The target is a DUF1643 domain-containing protein from Acetobacteraceae.

Target sequence: MDDLFPERLRPQDRHDPGGKVRLKVSGDVVSQAEFSPCGRYRYTLERRWDGKPFGSPGVCAWLMMNPSTADEQVDDPTVRRARDFSRRWGYGAMVVLNAFALRATKPTMLLEAEDPVGPGNDAAITHWAKQAEKVIAAWGLPPKPLRWRSLDVAALLAQAGVQPMALKITQSGQPSHPLYIAGDTMPVPWVAPAG

Starting nanobody, numbered sequentially along the chain: QVKLEESGGGLVQAGGSLRLSCAASERTVDDYPMAWFRQAPGAEREFVAVIDQEGDETYYADSVKGRFTISRDNAKVTVYLQMNNLKREDTAVYFCAVNDWPYFDTRESEVDYWGQGTQVTVSS

Here is the predicted structure of the unmutated complex.
């Protein structure tokens, strides 16, 4: 069930001070997510295979459209694809960041939400963009009413002094989602479309 | 809400070709990828192909790569499946699908809207 506001994630029911939650995964990969106190937003999903503590350097950052509870699984195709690119490029860890931090399984949830971005999301993006060895924009082709956020994210990265990369740039200038991109692809600089 | 209407199915000899079409009732479908699935008798519905919102990025099931081509015409809000070199194993009801999300997962996706399906029968 992909309910954005499960009763189990209400702030008063969480034990994790600061919103960080170790996720149950398998293999040699460890994982930690950072949620808002209310549980409605996920700001980060860190995955490590280098044996270093969470927050350590050597991270490839991936900016996706939004979190879903499915991508918290180790076998989620999108996160697995990003991990495979990151490993191929020699990084020991990755972090998933999001243009919108609201946990959603449908775009209408983002369109109808009062705050789909999340109050801590810009800070999380800025922090990790400055820490990461490489920042990949990868939110694909969001519905047109949600594309305003790409300009805001580009501005955040520019103020942080970070040049985002993309695996591929779509015909409309958006950074491609990783799922359909060949594994030997080398990223190129991404510049937000004029707007 | 969104209505999807497939056409172009029928009976064809092995080695032959068919072109399926699927017209959508709502222009908002242009904002989402569109896909084809199929269901053989007694089997579960399986993924065939997907195309992104701009008609640029495509992905195919291994069983149809090189033989099938998905395309779209956003002016007509229509997706197509060109099926060449058809085999008996391609016999199925073919369903057009659209999801309220910017990409499909090939393992298993919760499709939001299905067409009614069109029968493709490949004879020896």

All structures and effects on binding here are computed, not measured, and reflect how a structure prediction model judges each interface.

## Design 1: E57G

Does E57G damage binding to the target?

Prediction: It doesn't; binding improves. In the nanobody's CDR2, Glu57 forms a salt bridge with target Lys168 and a hydrogen bond to target Ser176. Glycine gives up both and only grazes the lysine. The lost contacts don't explain the gain, though a small, flexible residue may let the loop settle more comfortably. This design becomes the current lead.

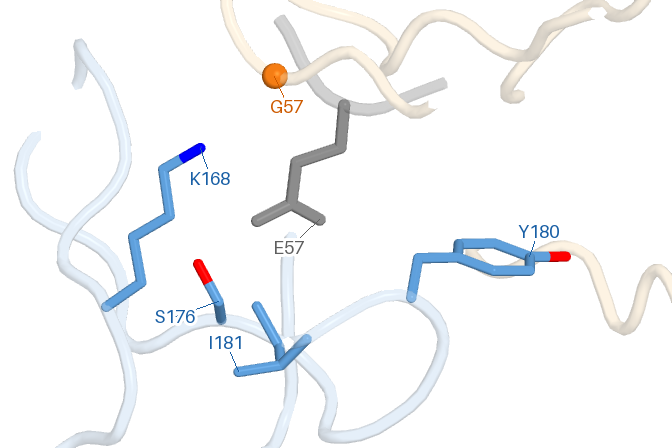
E57G beside target Lys168, Ser176, Tyr180 and Ile181, with the old side chain gray, the new one orange and target residues blue. Only one of the repeated predictions is pictured each time, with dashes for its possible hydrogen bonds; a bond that most other predictions lack is treated as absent in the text.

## Design 2: D56Q+Y103D

How does D56Q+Y103D look for binding?

Prediction: Poor; binding deteriorates. In the lead, CDR2 Asp56 rests against target Gln171, and CDR3 Tyr103 against target His177 and Leu179. The variant cannot be placed with confidence. Replacing an aromatic ring with a small acid beside a leucine plausibly costs packing, but either mutation could be responsible. Neither is kept.

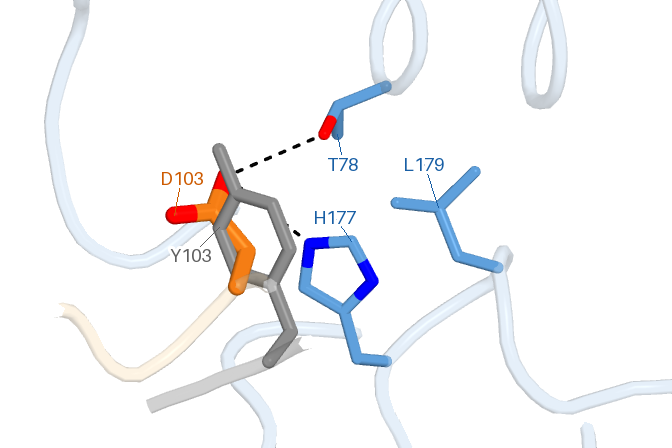
Y103D with target Thr78, His177 and Leu179.

## Design 3: P102V

Does the P102V variant bind less well than the current lead?

Prediction: No, about as well. CDR3 Pro102 lies against target Met65, and valine keeps that contact while also reaching target Pro143. Both side chains are compact and nonpolar, which may make them interchangeable here. The added contact brings no clear benefit, and proline stays.

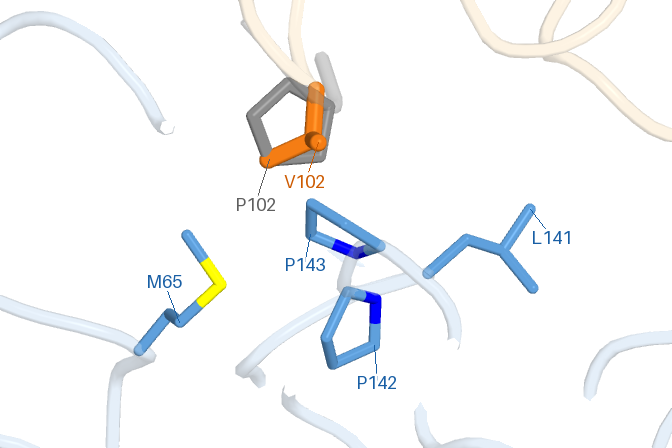
P102V with target Met65, Leu141, Pro142 and Pro143.

## Design 4: D105E+E108T

What verdict would you give D105E+E108T?

Prediction: Neutral; binding is essentially flat. CDR3 Asp105 sits against target Pro77, while the longer glutamate brings its negative charge near target Asp76. That pairing should repel, yet no net penalty shows. Nanobody position 108 makes no lasting contact as either glutamate or threonine. The lead is unchanged.

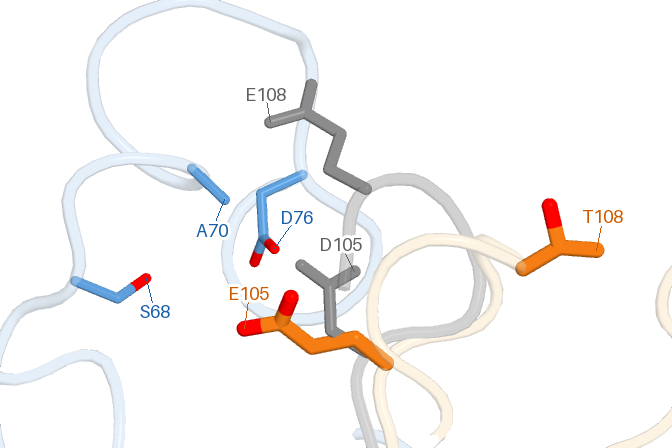
D105E+E108T near target Ser68, Ala70 and Asp76, with the old binder laid onto the new pose.

## Design 5: Q53W+Y59W

Is Q53W+Y59W positive, negative or null for affinity?

Prediction: Most likely strongly negative. CDR2 Gln53 both touches target Leu141 and hydrogen-bonds to its backbone, while nanobody Tyr59 leans on target Tyr180. With two tryptophans, no reliable pose emerges. The bulky rings may not fit, or the glutamine's hydrogen bond may be missed. Both mutations are dropped.

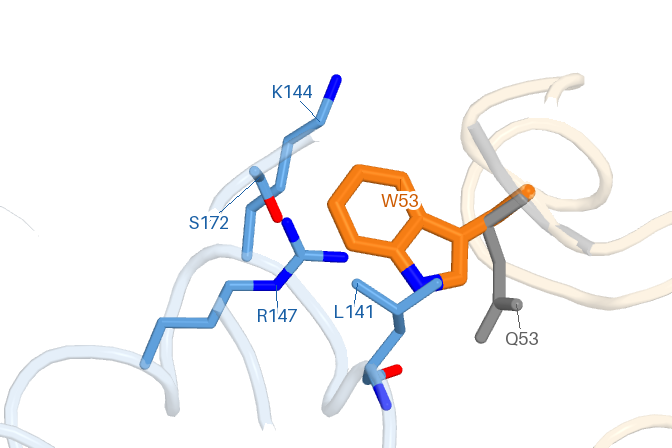
Q53W near target Leu141, Lys144, Arg147 and Ser172, with the variant laid onto the earlier design's pose.

## Design 6: Q53K+F104P

Would you tag Q53K+F104P as better, worse or a tie?

Prediction: Worse. Lysine replaces the CDR2 amide that bonds to target Leu141 with a positive charge. In CDR3, Phe104 lies against target Tyr180 and hydrogen-bonds to it through the backbone; proline removes the aromatic ring and the backbone NH. The variant's placement is uncertain, so the cause cannot be traced to either mutation. The lead stands.

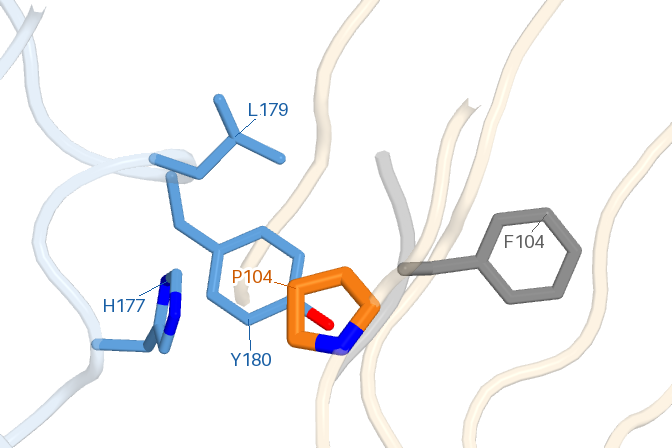
F104P with target His177, Leu179 and Tyr180.

## Design 7: P102G+F104P

Does P102G+F104P harm binding?

Prediction: It doesn't; binding improves greatly, and the nanobody shifts its pose. In CDR3, Gly102 gives up proline's contact with target Met65 and skims target Leu141, Pro142 and Pro143. Pro104 loses the backbone hydrogen bond to target Tyr180 but nestles against His177, Leu179 and Tyr180 together.

Elsewhere, nanobody Asp31 gains a salt bridge to target Lys144, nanobody Tyr59 meets target Leu179, and nanobody Asp100 meets target Pro107. Nanobody Val50, Asp56 and Tyr103 lose their packing on target Tyr180, Gln171 and Leu179, respectively.

Moving the rigid proline along the loop may reshape CDR3 to suit this surface. F104P also appears in design 6, so its partner mutation evidently matters. The pair becomes the current lead.

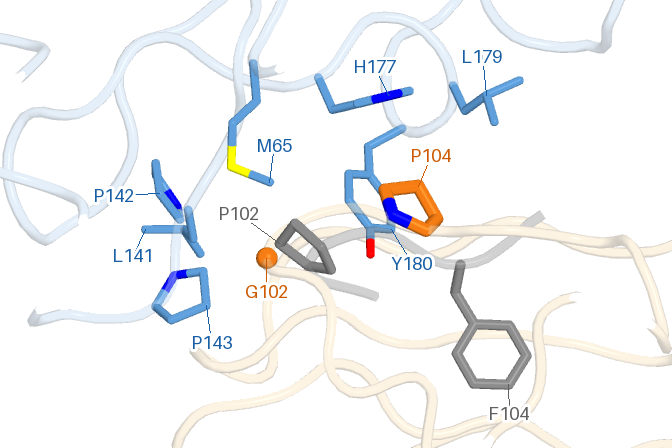
P102G+F104P with target Met65, Leu141, Pro142, Pro143, His177, Leu179 and Tyr180.

## Design 8: D100T

What is the outlook for binding with D100T?

Prediction: Promising; binding improves. CDR3 Asp100 presses against target Pro107, whereas threonine only brushes Pro107 and Pro143. Farther along the loop, nanobody Arg107 gains contact with target Ala70 and a salt bridge to target Asp76. A neutral residue may sit more easily than an acid beside these nonpolar rings, and the arginine's contacts may help too. D100T joins the lead.

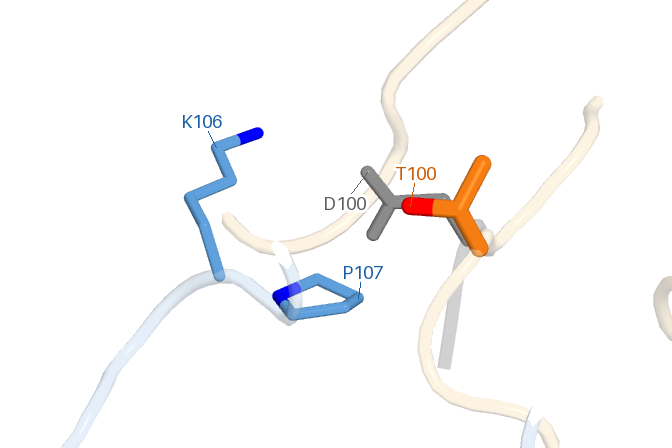
D100T with target Lys106 and Pro107.

## Design 9: G57K+D105G

Is G57K+D105G a weaker binder than the current lead?

Prediction: Yes, much weaker. CDR2 Gly57 hardly touches target Tyr180. CDR3 Asp105, although close to the like charge of target Asp76, now hydrogen-bonds to target Thr78 and contacts Leu179. The variant has no dependable pose. The new lysine could be repelled by target Lys168, and glycine removes the aspartate's side chain, so either could hurt. Neither is retained.

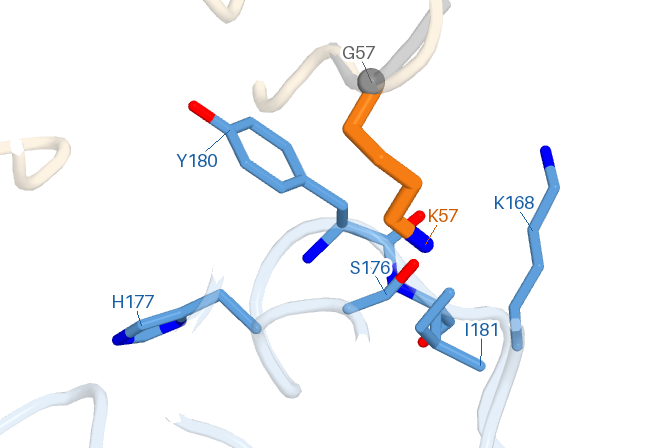
G57K near target Lys168, Ser176, His177, Tyr180 and Ile181, with the variant laid onto the earlier design's pose.

## Design 10: D31Q+W101E

What is your verdict on D31Q+W101E?

Prediction: Unfavorable; binding goes down. CDR3 Trp101 spreads across target Met65, Asn66, Ala104, Thr105, Lys106, Pro107 and Leu110, and hydrogen-bonds to the Thr105 backbone. Glutamate keeps only Pro107. In CDR1, Gln31 loses aspartate's salt bridge to target Lys144 and finds no steady partner. Losing the broad indole ring seems the larger cost, though it is not tested alone. The lead holds.

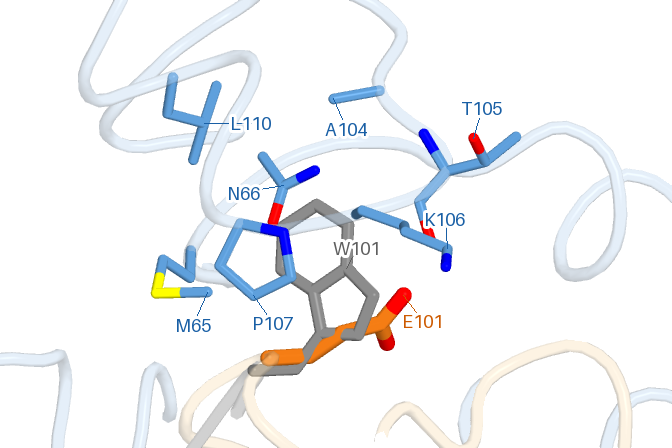
W101E with target Met65, Asn66, Ala104, Thr105, Lys106, Pro107 and Leu110.

## Design 11: V50R+Y59T

How would you rate V50R+Y59T for affinity: positive, negative or null?

Prediction: Very negative, most likely. In CDR2, Val50 sits just within reach of target Tyr180, and Tyr59 covers target Leu179. The variant cannot be docked convincingly. A long, charged arginine may crowd this helical patch, while threonine may be too short to replace the tyrosine ring. Both mutations are discarded.

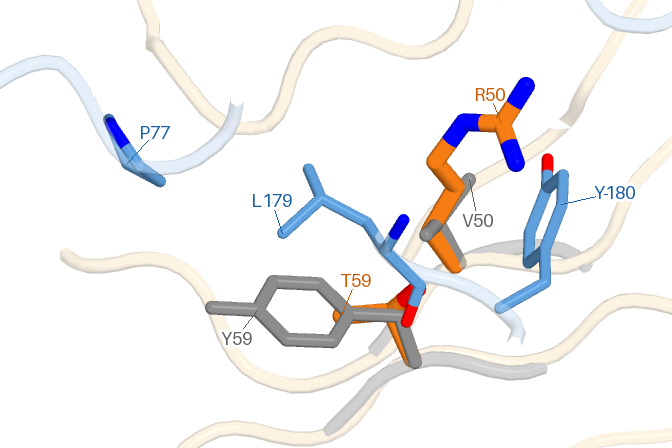
V50R+Y59T near target Pro77, Leu179 and Tyr180, with the variant laid onto the earlier design's pose.

## Design 12: T58R+D112A

Better, worse or a tie: which fits T58R+D112A?

Prediction: Better. CDR2 Thr58 grazes target Leu179 and Tyr180, and arginine grazes only Tyr180. CDR3 Ala112 gives up aspartate's salt bridge to target Lys106 and has no stable contact, while nanobody Thr100 settles onto target Pro107. The pair makes the nanobody's charge more positive, but the contacts offer no clear explanation for the gain. Both mutations enter the lead.

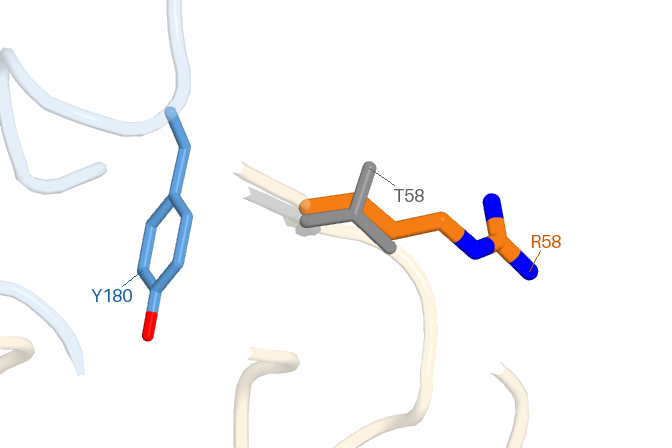
T58R with target Tyr180.

## Design 13: V50W

Does V50W damage binding?

Prediction: It does; binding suffers badly. Tryptophan turns CDR2 Val50's faint touch on target Tyr180 into real packing. However, nanobody Asp52 loses Tyr180, nanobody Tyr59 loses target Leu179, and nanobody Tyr103 loses its hydrogen bond to target Asn66. The large ring seems to win its contact at its neighbors' expense. Together with design 11, this suggests little room at position 50. Valine stays.

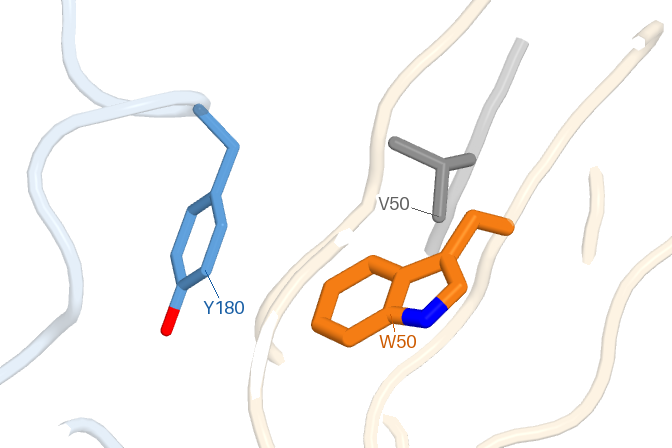
V50W with target Tyr180.

## Design 14: Q53N

How does Q53N look for binding?

Prediction: Very poor; binding deteriorates sharply. At this CDR2 position, asparagine keeps glutamine's packing and backbone hydrogen bond with target Leu141. Yet the pose moves: nanobody Asp52 loses Leu141, and nanobody Trp101 loses target Ala104 and Thr105. Asparagine is one methylene shorter, so holding the same bond may pull the nanobody out of position. Glutamine remains.

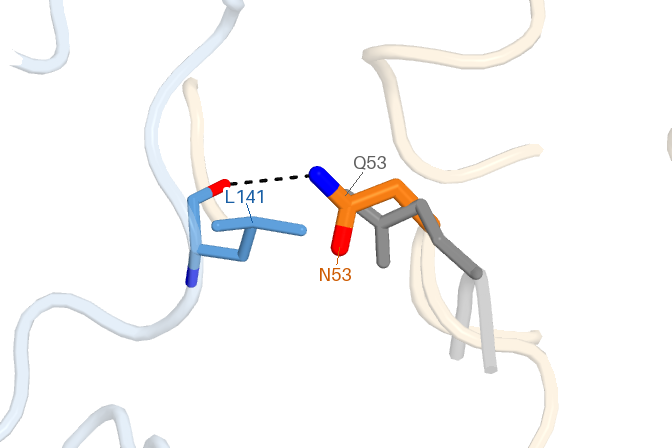
Q53N with target Leu141.

## Design 15: P104R+R107I

Does P104R+R107I bind less well than the current lead?

Prediction: Yes, far less well. CDR3 Pro104 fits against target His177, Leu179 and Tyr180, whereas arginine merely skims Leu179. Nanobody Ile107 loses arginine's contact with target Ala70 and its salt bridge to Asp76, meeting target Val21 in a shifted pose. Two likely anchors go at once, so their shares of the loss are unknown. The lead is unchanged.

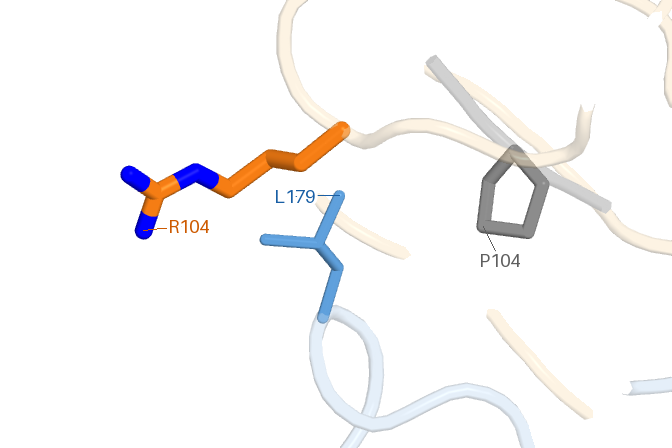
P104R near target Leu179, with the old binder laid onto the new pose.

## Design 16: G102H+T106S

What verdict does G102H+T106S earn?

Prediction: Neutral; binding stays about level. In CDR3, histidine rests on target Pro143, which glycine scarcely reaches, and position 106 only brushes target Pro77 as either threonine or serine. Nanobody Glu54 and Asp56 gain hydrogen bonds to target Gln171. Meanwhile, nanobody Tyr32, Asp56 and Trp101 lose target Pro143, Lys168 and Met65, respectively. Gains and losses appear to cancel, and the pair is not adopted.

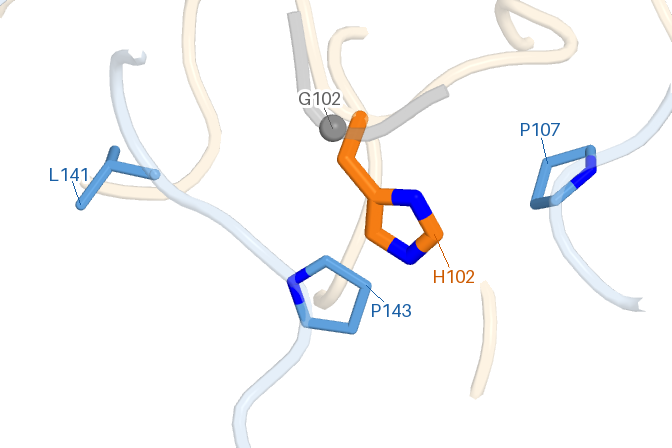
G102H with target Pro107, Leu141 and Pro143.

## Design 17: P33D+I51R

Would you call P33D+I51R positive, negative or null for affinity?

Prediction: Most likely heavily negative. CDR1 Asp33 hydrogen-bonds to target Tyr180, which proline only grazes. CDR2 position 51 stays at the fringe of Tyr180 as either isoleucine or arginine. Nanobody Tyr32 loses target Pro143, and nanobody Trp101 loses target Thr105. Replacing two nonpolar residues with charges may unsettle the loops more than the new bond can repay. Neither mutation is kept.

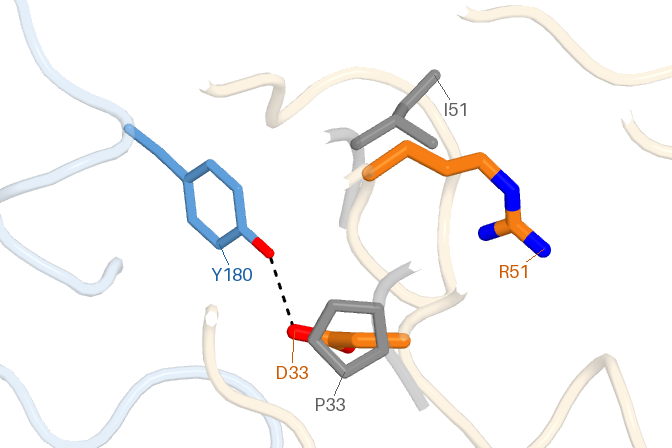
P33D+I51R with target Tyr180.

## Design 18: G57H+W101R

Which tag suits G57H+W101R: better, worse or tie?

Prediction: Worse, by a wide margin. CDR2 His57 contacts target Lys168, where glycine only skims target Tyr180. Of the broad patch beneath CDR3 Trp101, arginine keeps just target Asn66, touching it and bonding to its backbone.

The pose shifts. Nanobody Asp31 and Tyr32 reach target Pro143 and Pro107, and nanobody Asp56 bonds to target Gln171. But nanobody Asp52 loses target Leu141 and Tyr180, and nanobody Glu54 loses its packing on Gln171. As in design 10, a charged side chain seems a poor substitute for the indole, though His57 may share the blame. The lead stands.

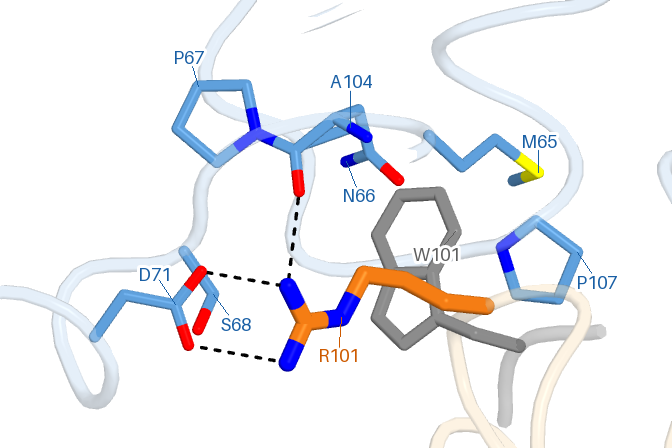
W101R with target Met65, Asn66, Pro67, Ser68, Asp71, Ala104 and Pro107.

## What this target wants

The best design overall is design 12, carrying E57G+T58R+D100T+P102G+F104P+D112A. It is predicted to bind far better than the start, with a confidently modelled interface.

Final sequence: QVKLEESGGGLVQAGGSLRLSCAASERTVDDYPMAWFRQAPGAEREFVAVIDQEGDGRYYADSVKGRFTISRDNAKVTVYLQMNNLKREDTAVYFCAVNTWGYPDTRESEVAYWGQGTQVTVSS

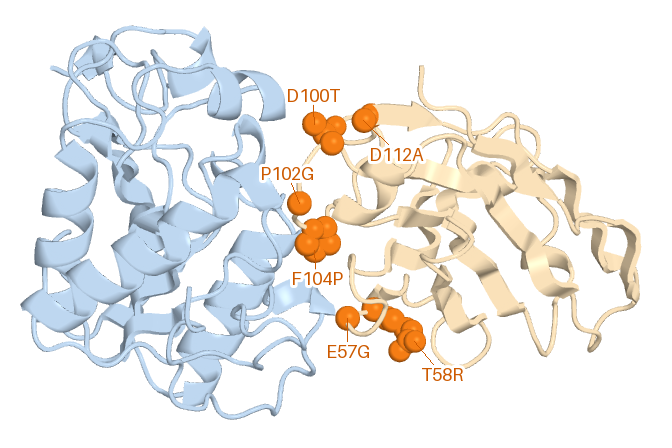
The whole final complex, with the target pale blue, the binder pale orange and side chains that differ from the start as orange spheres.

In CDR3, the predictions favor a broad aromatic residue at 101, where tryptophan spans target Met65, Asn66, Ala104 through Pro107, and Leu110. Nanobody Tyr103 adds packing on target Met65, Asn66 and His177, plus a hydrogen bond to Asn66. Proline at 104, introduced with glycine at 102, fits target His177, Leu179 and Tyr180, although position 102 appears tolerant of other residues. Neutral threonine is preferred to aspartate at 100, and a positive side chain at 107 complements target Asp76.

In CDR2, they favor glutamine at 53, apparently for its exact reach to the backbone of target Leu141. Around it, nanobody Asp52 contacts target Leu141 and Tyr180, Glu54 hydrogen-bonds to target Gln171 and Ser172, and Asp56 pairs with target Lys168. Nanobody Tyr59 covers target Leu179, while CDR1 Tyr32 rests on target Pro143. Small residues fare best at nanobody positions 50 and 57.

The predictions argue against bulk at 50 and a shorter amide at 53. Less directly, since these come from paired mutations, they argue against charged replacements at 33, 51, 101, 103 and 104. They favor preserving the fit of the whole interface over adding any one contact: two of the improvements give up a salt bridge, while a new aromatic contact or hydrogen bond can accompany a steep loss.